Target: UPF0738 protein BCE_1319 from Bacillus cereus

Target sequence: MQNKIQVKSVEKRENALIFCAENSEIEVKELSARNHVLVDSDNLSFLYILENESSFIYVSIPHTCWEAMHEAMNNDVVMFVRVNDIEMELEGLKEEVEYLVENIEGNANYGEELVTAVEKVFL

Starting antibody Fv, numbered sequentially along each chain: VH: QITLKESGPTLVKPTQTLTLTCTVSGFSLTKYHVHWIRQPPGKALEWLGVIERNGDTYYNAAFMSRLTITKDNSKNQVVLTMNNMDPVDTATYYCARTDGLFFTLDYWGQGTLVTVSS VL: DIQMTQSPSSLSASVGDRVTITCKASQDIFKFVAWYQQKPGKAPKLLIYDASKRYTGVPDRFSGSGYGTDFTFTISSLQPEDIATYFCQQAVVLPLTFGQGTKLEIK

The two are predicted to dock like this:
Amino acid sequence: MQNKIQVKSVEKRENALIFCAENSEIEVKELSARNHVLVDSDNLSFLYILENESSFIYVSIPHTCWEAMHEAMNNDVVMFVRVNDIEMELEGLKEEVEYLVENIEGNANYGEELVTAVEKVFL
Amino acid sequence: QITLKESGPTLVKPTQTLTLTCTVSGFSLTKYHVHWIRQPPGKALEWLGVIERNGDTYYNAAFMSRLTITKDNSKNQVVLTMNNMDPVDTATYYCARTDGLFFTLDYWGQGTLVTVSS
Amino acid sequence: DIQMTQSPSSLSASVGDRVTITCKASQDIFKFVAWYQQKPGKAPKLLIYDASKRYTGVPDRFSGSGYGTDFTFTISSLQPEDIATYFCQQAVVLPLTFGQGTKLEIK
Repeated sequence: MQNKIQVKSVEKRENALIFCAENSEIEVKELSARNHVLVDSDNLSFLYILENESSFIYVSIPHTCWEAMHEAMNNDVVMFVRVNDIEMELEGLKEEVEYLVENIEGNANYGEELVTAVEKVFL
Repeated sequence: QITLKESGPTLVKPTQTLTLTCTVSGFSLTKYHVHWIRQPPGKALEWLGVIERNGDTYYNAAFMSRLTITKDNSKNQVVLTMNNMDPVDTATYYCARTDGLFFTLDYWGQGTLVTVSS
Repeated sequence: DIQMTQSPSSLSASVGDRVTITCKASQDIFKFVAWYQQKPGKAPKLLIYDASKRYTGVPDRFSGSGYGTDFTFTISSLQPEDIATYFCQQAVVLPLTFGQGTKLEIK
């Protein structure tokens, strides 16, 4: 999977939620957040976009992590991704996911499986 | 029924400011983003900018010094202002919406041709 | 910015033919491509999103496929009303960018 950072698990801290990703050969030191989230309906994942000067990198947050994410959002807990022992804040993730949930709710154009998974966790 | 309709002048002179209004119906500007896109005669579509449901704006870097997009949610209107018009800006101007998930433009206005000539 | 390179630029086919149009993205956009139909003098109309999903009310003869950088749009059996220009668009990031279009004509 080109330019993809796959989240596998979560780690809760006192005031933070860490999305723990697989180690990657992607150079993460100069990535910055674009504050934008896409939906991967085929894999039931949210894709948070990071960028450097030349490329976009997609942080895949699978549905298995969404309950922890929803809890963090409701408690205004700061969310990070950890890749290769580097932690980066996912700025704007709460606001973007809230927007996505509102648009997906009851919308047949996004497919039954995705709509059901979103509604189960966030509504 | 969801509609978007562009209105404004169809002829402007070089250096003048263009103001176009997109009037929407059948959906709320508090829930959907509205984009401006133009198409010069016989050429490809060019994205100009967007105003998001929350009021945030983003502009194509090629035009950002000359563009302003505003909206009035209660009047169902999105307004494009483009300064310092030039004959190369002659195009059909469209407003279109996205629901924000994938930046797909599911509904478009009919478009309005703006001619810039001396 | 992500460039979308569309091929061919024009195409002539007979009613009933299978028509294929391709689009290549300059970067990996996963599946996030949309396809539009634009009839002469009209606004574009959304046909396909997420590479392969038909928008509501779009006939079954229109389909799409692809992943990563290479995408294909297909009309399985060309109809007279399908005369139009077809555009791909990457739906990943701003600025939104479009292919240059494929003008489809009926022989």

Every structure and binding outcome here is predicted rather than measured.

Is the VL Phe30Leu variant predicted to be a better binder than the starting design?

Result: Yes, predicted better. In CDR-L1, the phenylalanine lies against target Leu47 and Tyr58, while the smaller leucine keeps only Tyr58. The contacts alone do not explain the gain. This design becomes the incumbent, the best so far and the base for further mutations.

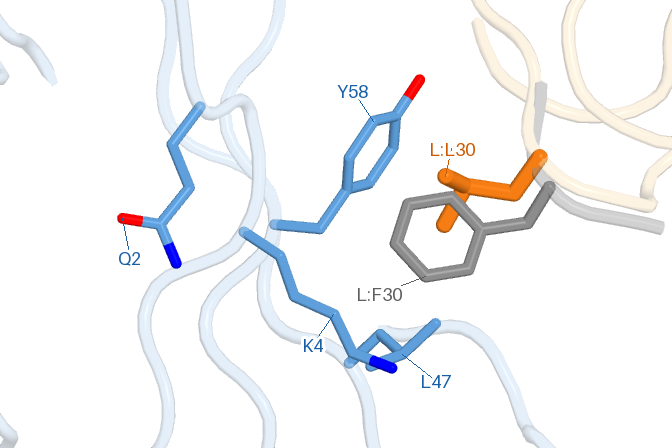
VL Phe30Leu, with the old side chain gray, the new one orange, and target residues including Leu47 and Tyr58 blue. Each close-up shows one of several predicted models, with close polar atoms joined by dashes; a bond that most other predictions lack is treated as absent in the text.

In what direction, if any, would VH Asp99Gln + VL Leu30His move predicted binding?

Result: Downward, so the incumbent stays. VL His30 regains target Leu47, and VH Gln99 in CDR-H3 rests on target Asn109, which the aspartate only grazes. Nearby, VH Leu101 trades target Tyr110 for Tyr99. That shift may be costly, but neither mutation is tested alone here.

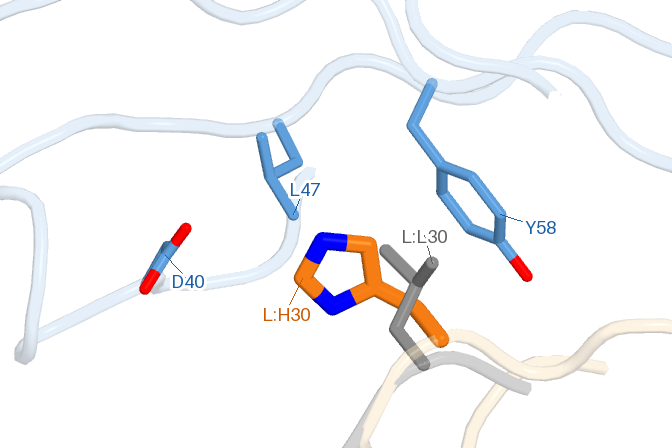
VL Leu30His beside target Asp40, Leu47 and Tyr58.

Is VH Phe103Tyr + VL Val93Gln predicted to strengthen or weaken binding?

Result: Predicted to weaken it, and both are dropped. Either ring at VH 103 meets target His36. In CDR-L3, glutamine keeps valine's contact with target Phe56 but loses Arg34. A polar side chain may suit this spot less well, and new hydrogen bonds from CDR-H3 to target Tyr99 and Tyr110 do not rescue the pair.

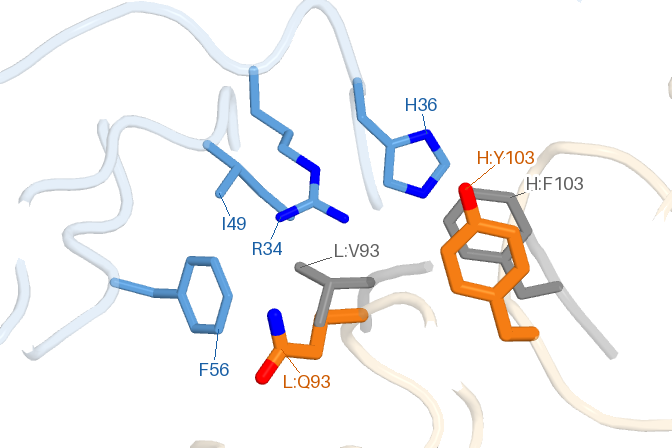
VH Phe103Tyr + VL Val93Gln with target Arg34, His36 and Phe56.

Is VH Gly100Met + VL Thr56Asn expected to bind more tightly than the incumbent?

Result: No, predicted binding is essentially unchanged. Methionine exchanges glycine's backbone hydrogen bond to target Tyr110 for packing against Tyr99 and Asn103. In CDR-L2, asparagine loses threonine's hydrogen bonds to target Asn109. Gains and losses may cancel, and neither mutation is kept.

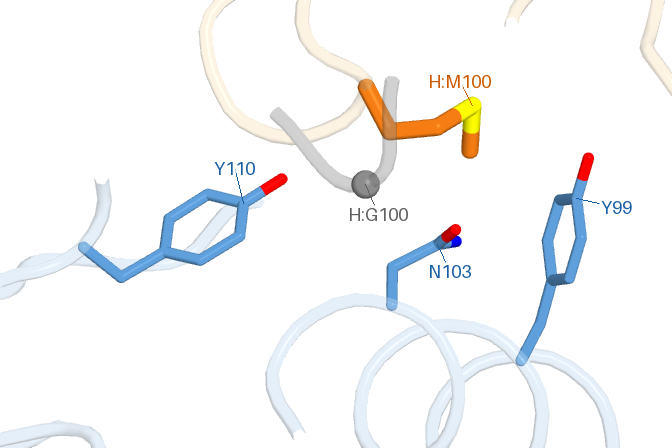
VH Gly100Met among target Tyr99, Asn103 and Tyr110.

What does VH His33Asn + VH Phe102Gly do to predicted affinity?

Result: Nothing meaningful, so the incumbent stands. In CDR-H1, asparagine only brushes target Tyr99, where histidine packs. Glycine gives up nearly all the phenylalanine's contact with target His36, Val37, Leu38, Tyr99 and Leu100. The contacts do not explain why this costs so little.

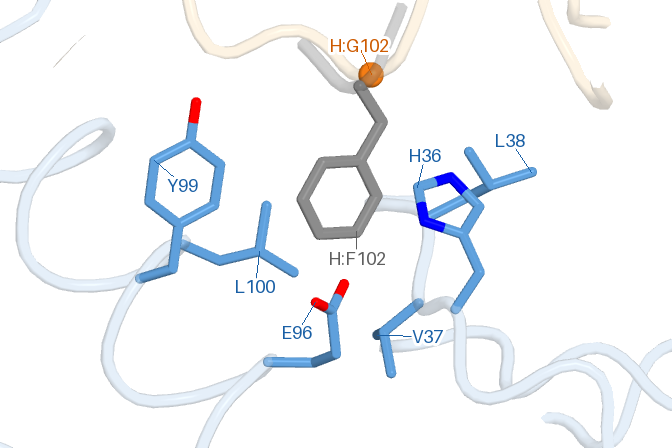
VH Phe102Gly with target His36, Leu38, Tyr99 and Leu100.

Is the VH Arg53Leu + VL Lys53Arg variant predicted to be the better binder here?

Result: No, predicted comparable, and it is set aside. In CDR-H2, leucine still lies against target Tyr99 but cannot make arginine's salt bridge to Glu102. VL Arg53 preserves the salt bridge to target Asp42 while losing the hydrogen bond to Ser41. Neither lost interaction appears essential.

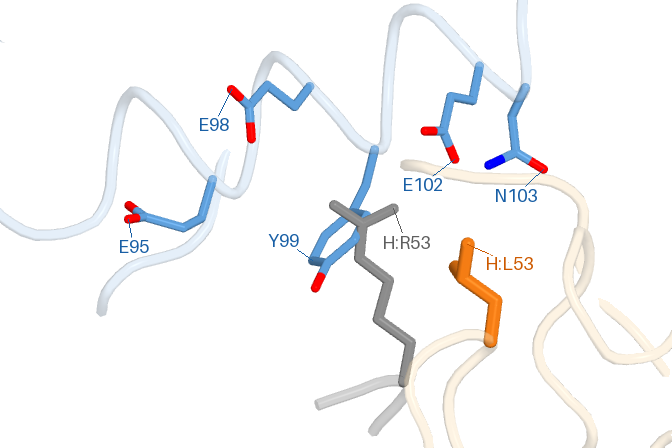
VH Arg53Leu near target Tyr99 and Glu102.

Which way, if any, would VL Lys31Ser + VL Tyr49Thr move predicted binding?

Result: Neither way, and the incumbent remains. The shorter side chains lose steady contact, removing lysine's salt bridges to target Asp40 and Asp42 and the framework tyrosine's packing and hydrogen bond with target Asn109. A new hydrogen bond from VL Asp50 to target Ser41 may partly compensate.

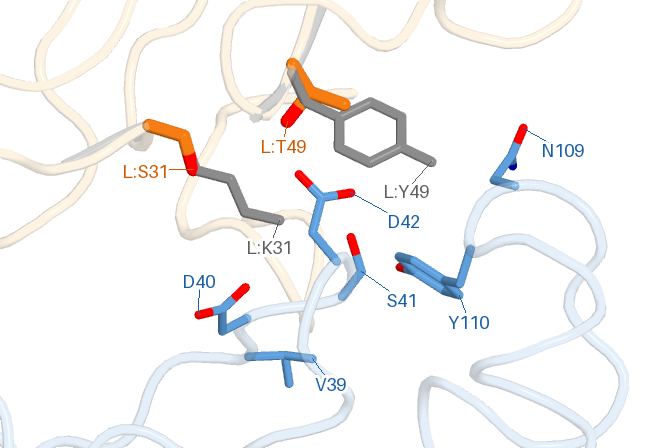
VL Lys31Ser + VL Tyr49Thr with target Asp40, Asp42 and Asn109.

Is VH Leu101Met + VL Val92Asn predicted to strengthen or weaken binding?

Result: Predicted to weaken it greatly, so both are discarded. In the incumbent, VH Leu101 holds target Tyr110 through packing and a backbone hydrogen bond, and VL Val92 touches target Tyr58. The variant cannot be placed reliably on the target, so its contacts are unknown. One or both sites may need a branched hydrophobic residue.

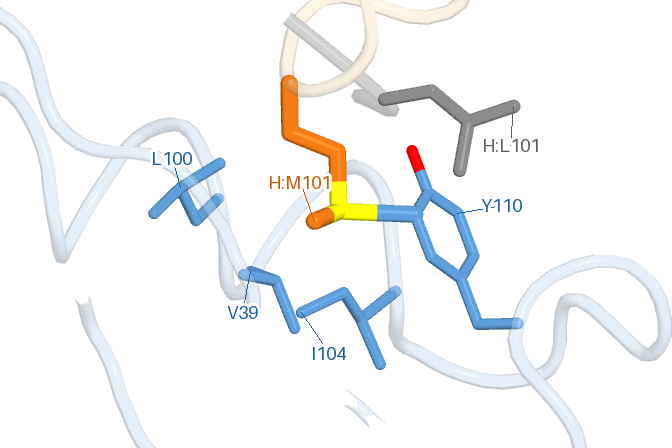
VH Leu101Met with target Val39, Leu100, Ile104 and Tyr110.

Is VH His33Asn + VH Arg53Tyr + VL Phe32Tyr expected to bind more tightly than the incumbent?

Result: No, predicted binding is about the same, and nothing carries forward. VH Asn33 largely releases target Tyr99, while VH Tyr53 stays against it but loses the Glu102 salt bridge. VL Tyr32 still covers target Leu38 and Leu47 and now hydrogen-bonds to the Val39 backbone, suggesting room for a hydroxyl.

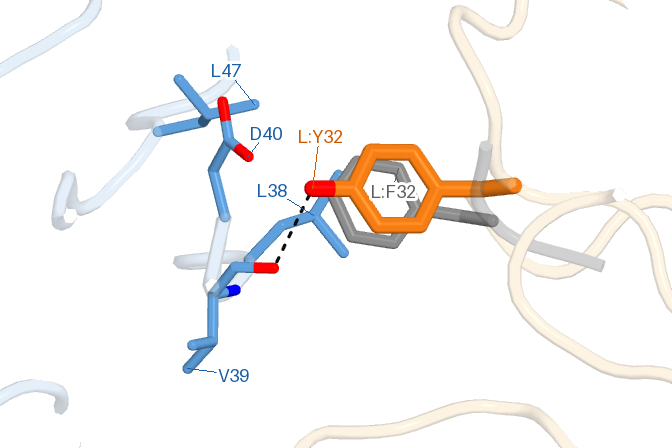
VL Phe32Tyr beside target Leu38, Val39 and Leu47.

What does VL Tyr49Trp + VL Asp50Met do to modelled affinity?

Result: It holds steady, as does the incumbent. Tryptophan leans on target Tyr110 in place of tyrosine's contacts with Asn109. Methionine reaches target Asp40, whereas aspartate only skims Val39 and Ser41. The added bulk seems to redistribute contacts without net benefit.

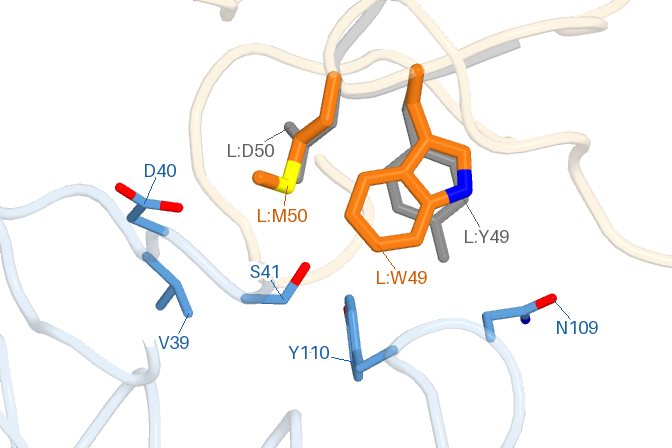
VL Tyr49Trp + VL Asp50Met with target Asp40, Asn109 and Tyr110.

Is the VH Asp99Ser + VL Phe32Asp + VL Tyr49Leu variant predicted to be the better binder?

Result: No, predicted far worse, and it is dropped. VH Ser99 gains a backbone hydrogen bond to target Tyr110, but VL Leu49 loses target Asn109, and VL Asp32 all but leaves target Leu38, Val39 and Leu47. VL Lys31 also loses its salt bridge to target Asp40. Replacing a ring with a charge at that hydrophobic patch is a plausible cause, though it is not isolated.

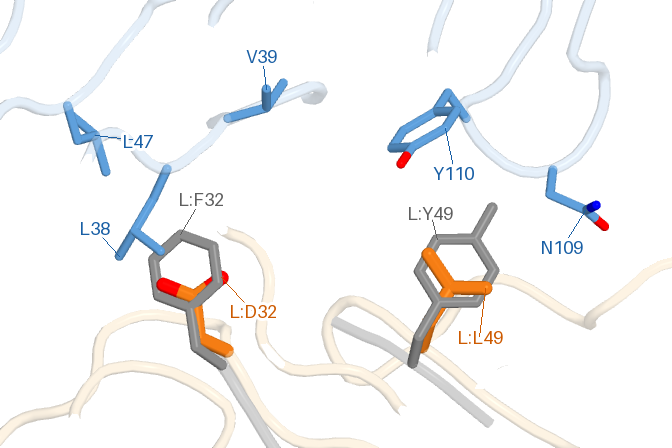
VL Phe32Asp + VL Tyr49Leu with target Leu38, Leu47 and Asn109.

In what direction, if any, would VH Asn54Arg + VH Phe103Asp move computed binding?

Result: It stays put, so neither is adopted. Arginine forms a salt bridge to target Glu98 from a CDR-H2 position that had no stable contact. Aspartate replaces ring packing on target His36 with a hydrogen bond. The cost of stripping water from these charges may offset their new interactions.

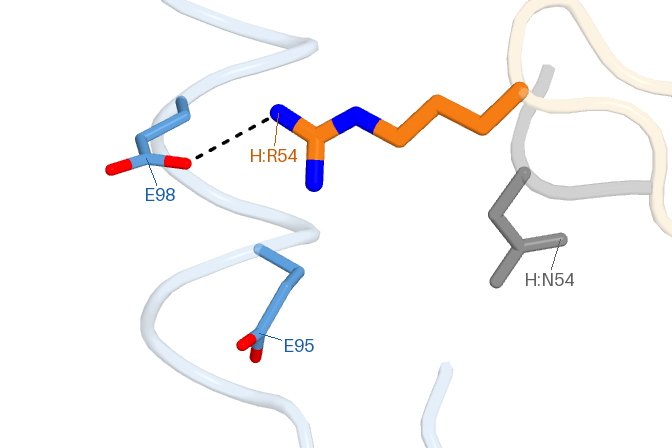
VH Asn54Arg near target Glu95 and Glu98.

Is VH Tyr32Lys + VH Phe102Gly predicted to strengthen or weaken binding?

Result: Predicted to strengthen it greatly, making this the new incumbent. In CDR-H1, lysine packs against and hydrogen-bonds to target Asn103, which tyrosine scarcely reaches. Glycine again sheds the ring's broad contacts. Meanwhile, VH Lys31 gains a salt bridge to target Glu102, and VH Asp99 a backbone hydrogen bond to target Tyr110. Lysine plausibly suits this acidic helix, and glycine may let CDR-H3 settle. The glycine brings no gain alongside VH His33Asn, which hints at the lysine or the combination, but neither is tested alone.

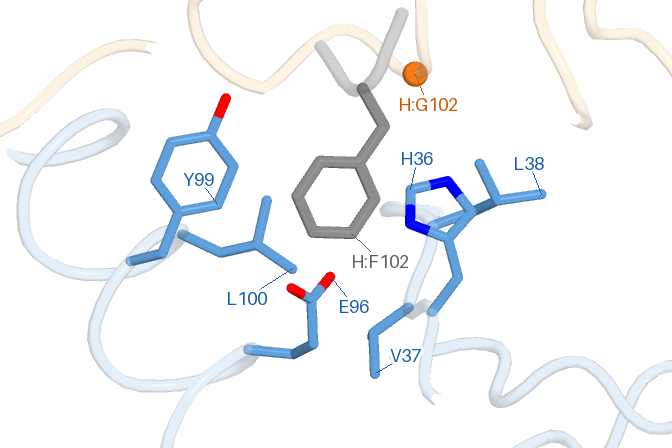
VH Phe102Gly among target His36, Val37, Leu38 and Tyr99.

Is VH His33Leu + VH Arg53Phe + VH Leu101Phe expected to bind more tightly than the incumbent?

Result: No, predicted binding is weaker, and none is kept. VH Leu33 loses target Tyr99, while VH Phe53 retains it without the Glu102 salt bridge. VH Phe101 still touches target Asn109 and Tyr110 but lacks leucine's backbone hydrogen bond to Tyr110. Any of these losses could contribute.

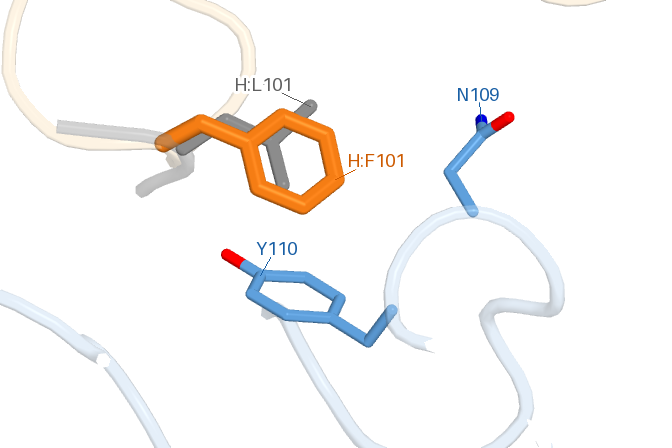
VH Leu101Phe beside target Asn109 and Tyr110.

What does VH Asp99Gln alone do to predicted affinity?

Result: Lowers it, so aspartate stays. Glutamine adds packing on target Tyr110 but loses the hydrogen bond to Asn107. VH Gly100 and Leu101 lose their backbone hydrogen bonds to target Tyr110, the leucine now meeting Val39 and Ile104, and VL Tyr49 stops packing against target Asn109. The short, acidic aspartate probably helps seat CDR-H3, consistent with the earlier setbacks in designs that replace it.

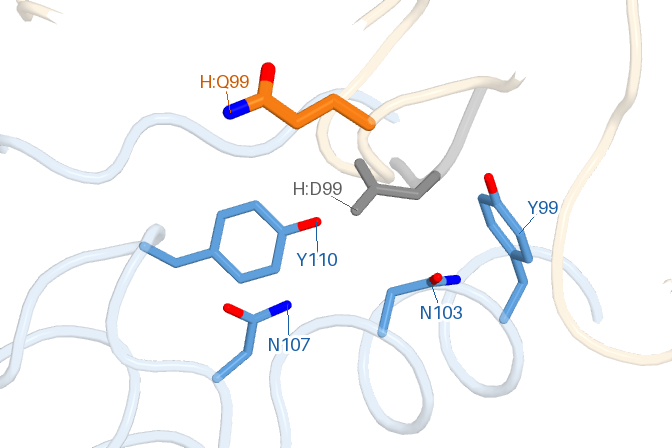
VH Asp99Gln with target Asn103, Asn107 and Tyr110.

Is the VH Lys31Ser + VL Lys31Tyr + VL Val92Ile variant predicted to be the better binder?

Result: No, predicted comparable, leaving the incumbent in place. VH Ser31 turns the salt bridge with target Glu102 into a hydrogen bond. VL Tyr31 likewise swaps salt bridges for packing and hydrogen bonds along target Asp40 to Asp42. VL Ile92 keeps valine's contacts with target Leu38 and Tyr58. Neutral donors apparently can serve these acidic sites.

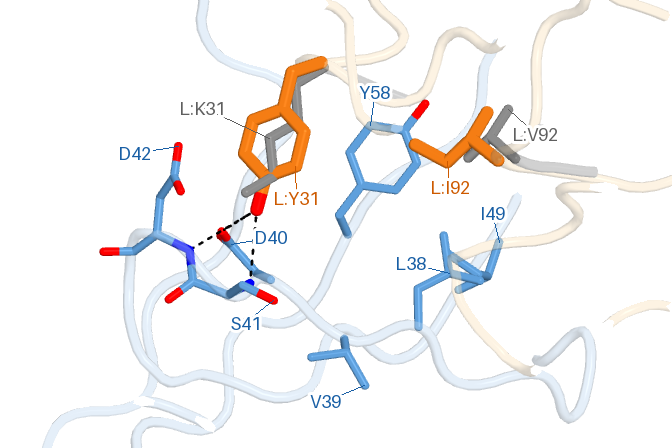
VL Lys31Tyr + VL Val92Ile with target Leu38, Asp40, Asp42 and Tyr58.

Which way, if any, would VH Arg53Tyr + VH Phe103Tyr + VL Leu94Tyr move predicted binding?

Result: Upward, and all are carried forward. VH Tyr53 keeps target Tyr99 but gives up the Glu102 salt bridge. VH Tyr103 hydrogen-bonds to target His36, where phenylalanine only packs, and rests on Leu38. VL Tyr94 retains the backbone hydrogen bond to target Arg34 and adds packing on His36. VH Glu52 and Tyr58 also engage that histidine, although VL Asp28 and Val93 lose target Asn3 and Arg34, respectively. Enclosing the histidine with rings and polar groups may explain the gain, but no single mutation can be credited.

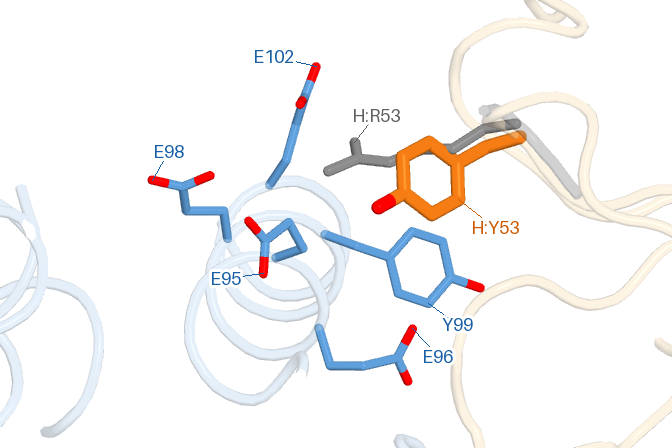
VH Arg53Tyr near target Glu96, Tyr99 and Glu102.

This incumbent is the best design overall, predicted to bind far better than the start. It carries VH Tyr32Lys + Arg53Tyr + Phe102Gly + Phe103Tyr and VL Phe30Leu + Leu94Tyr.

Final sequence: VH: QITLKESGPTLVKPTQTLTLTCTVSGFSLTKKHVHWIRQPPGKALEWLGVIEYNGDTYYNAAFMSRLTITKDNSKNQVVLTMNNMDPVDTATYYCARTDGLGYTLDYWGQGTLVTVSS VL: DIQMTQSPSSLSASVGDRVTITCKASQDILKFVAWYQQKPGKAPKLLIYDASKRYTGVPDRFSGSGYGTDFTFTISSLQPEDIATYFCQQAVVYPLTFGQGTKLEIK

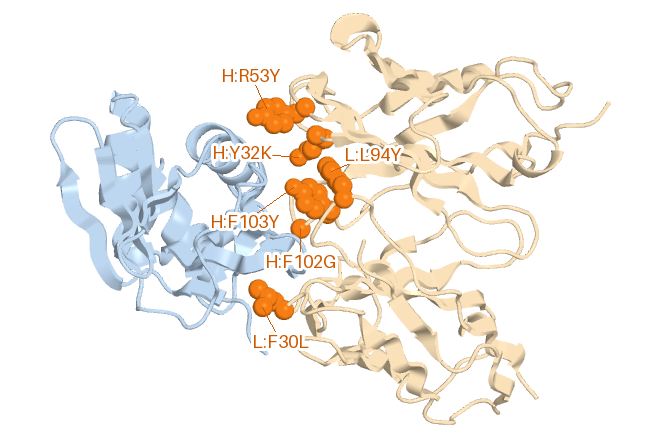
The final complex, with the target pale blue, the binder pale orange, and side chains that differ from the start as orange spheres.

What does this target want from a binder?

Along target Tyr99 to Tyr110, the predictions favor lysine at VH 32 facing target Asn103, together with glycine at VH 102. They also favor aspartate at VH 99 and leucine at VH 101, with the CDR-H3 backbone hydrogen-bonded to target Tyr110. Around target His36, they favor tyrosines at VH 103 and VL 94, introduced alongside VH Tyr53. The target's hydrophobic strand surface, including Leu38, Leu47, Phe56 and Tyr58, suits an aromatic ring at VL 32 and branched nonpolar residues at VL 30, 92 and 93.

The clearest mutation to avoid is VH Asp99Gln. Combined mutations also argue, less directly, against a charge at VL 32, polar amides at VL 92 or 93, and replacing VH Leu101. Several salt bridges appear negotiable, and extra bulk or contact does not by itself improve predicted binding.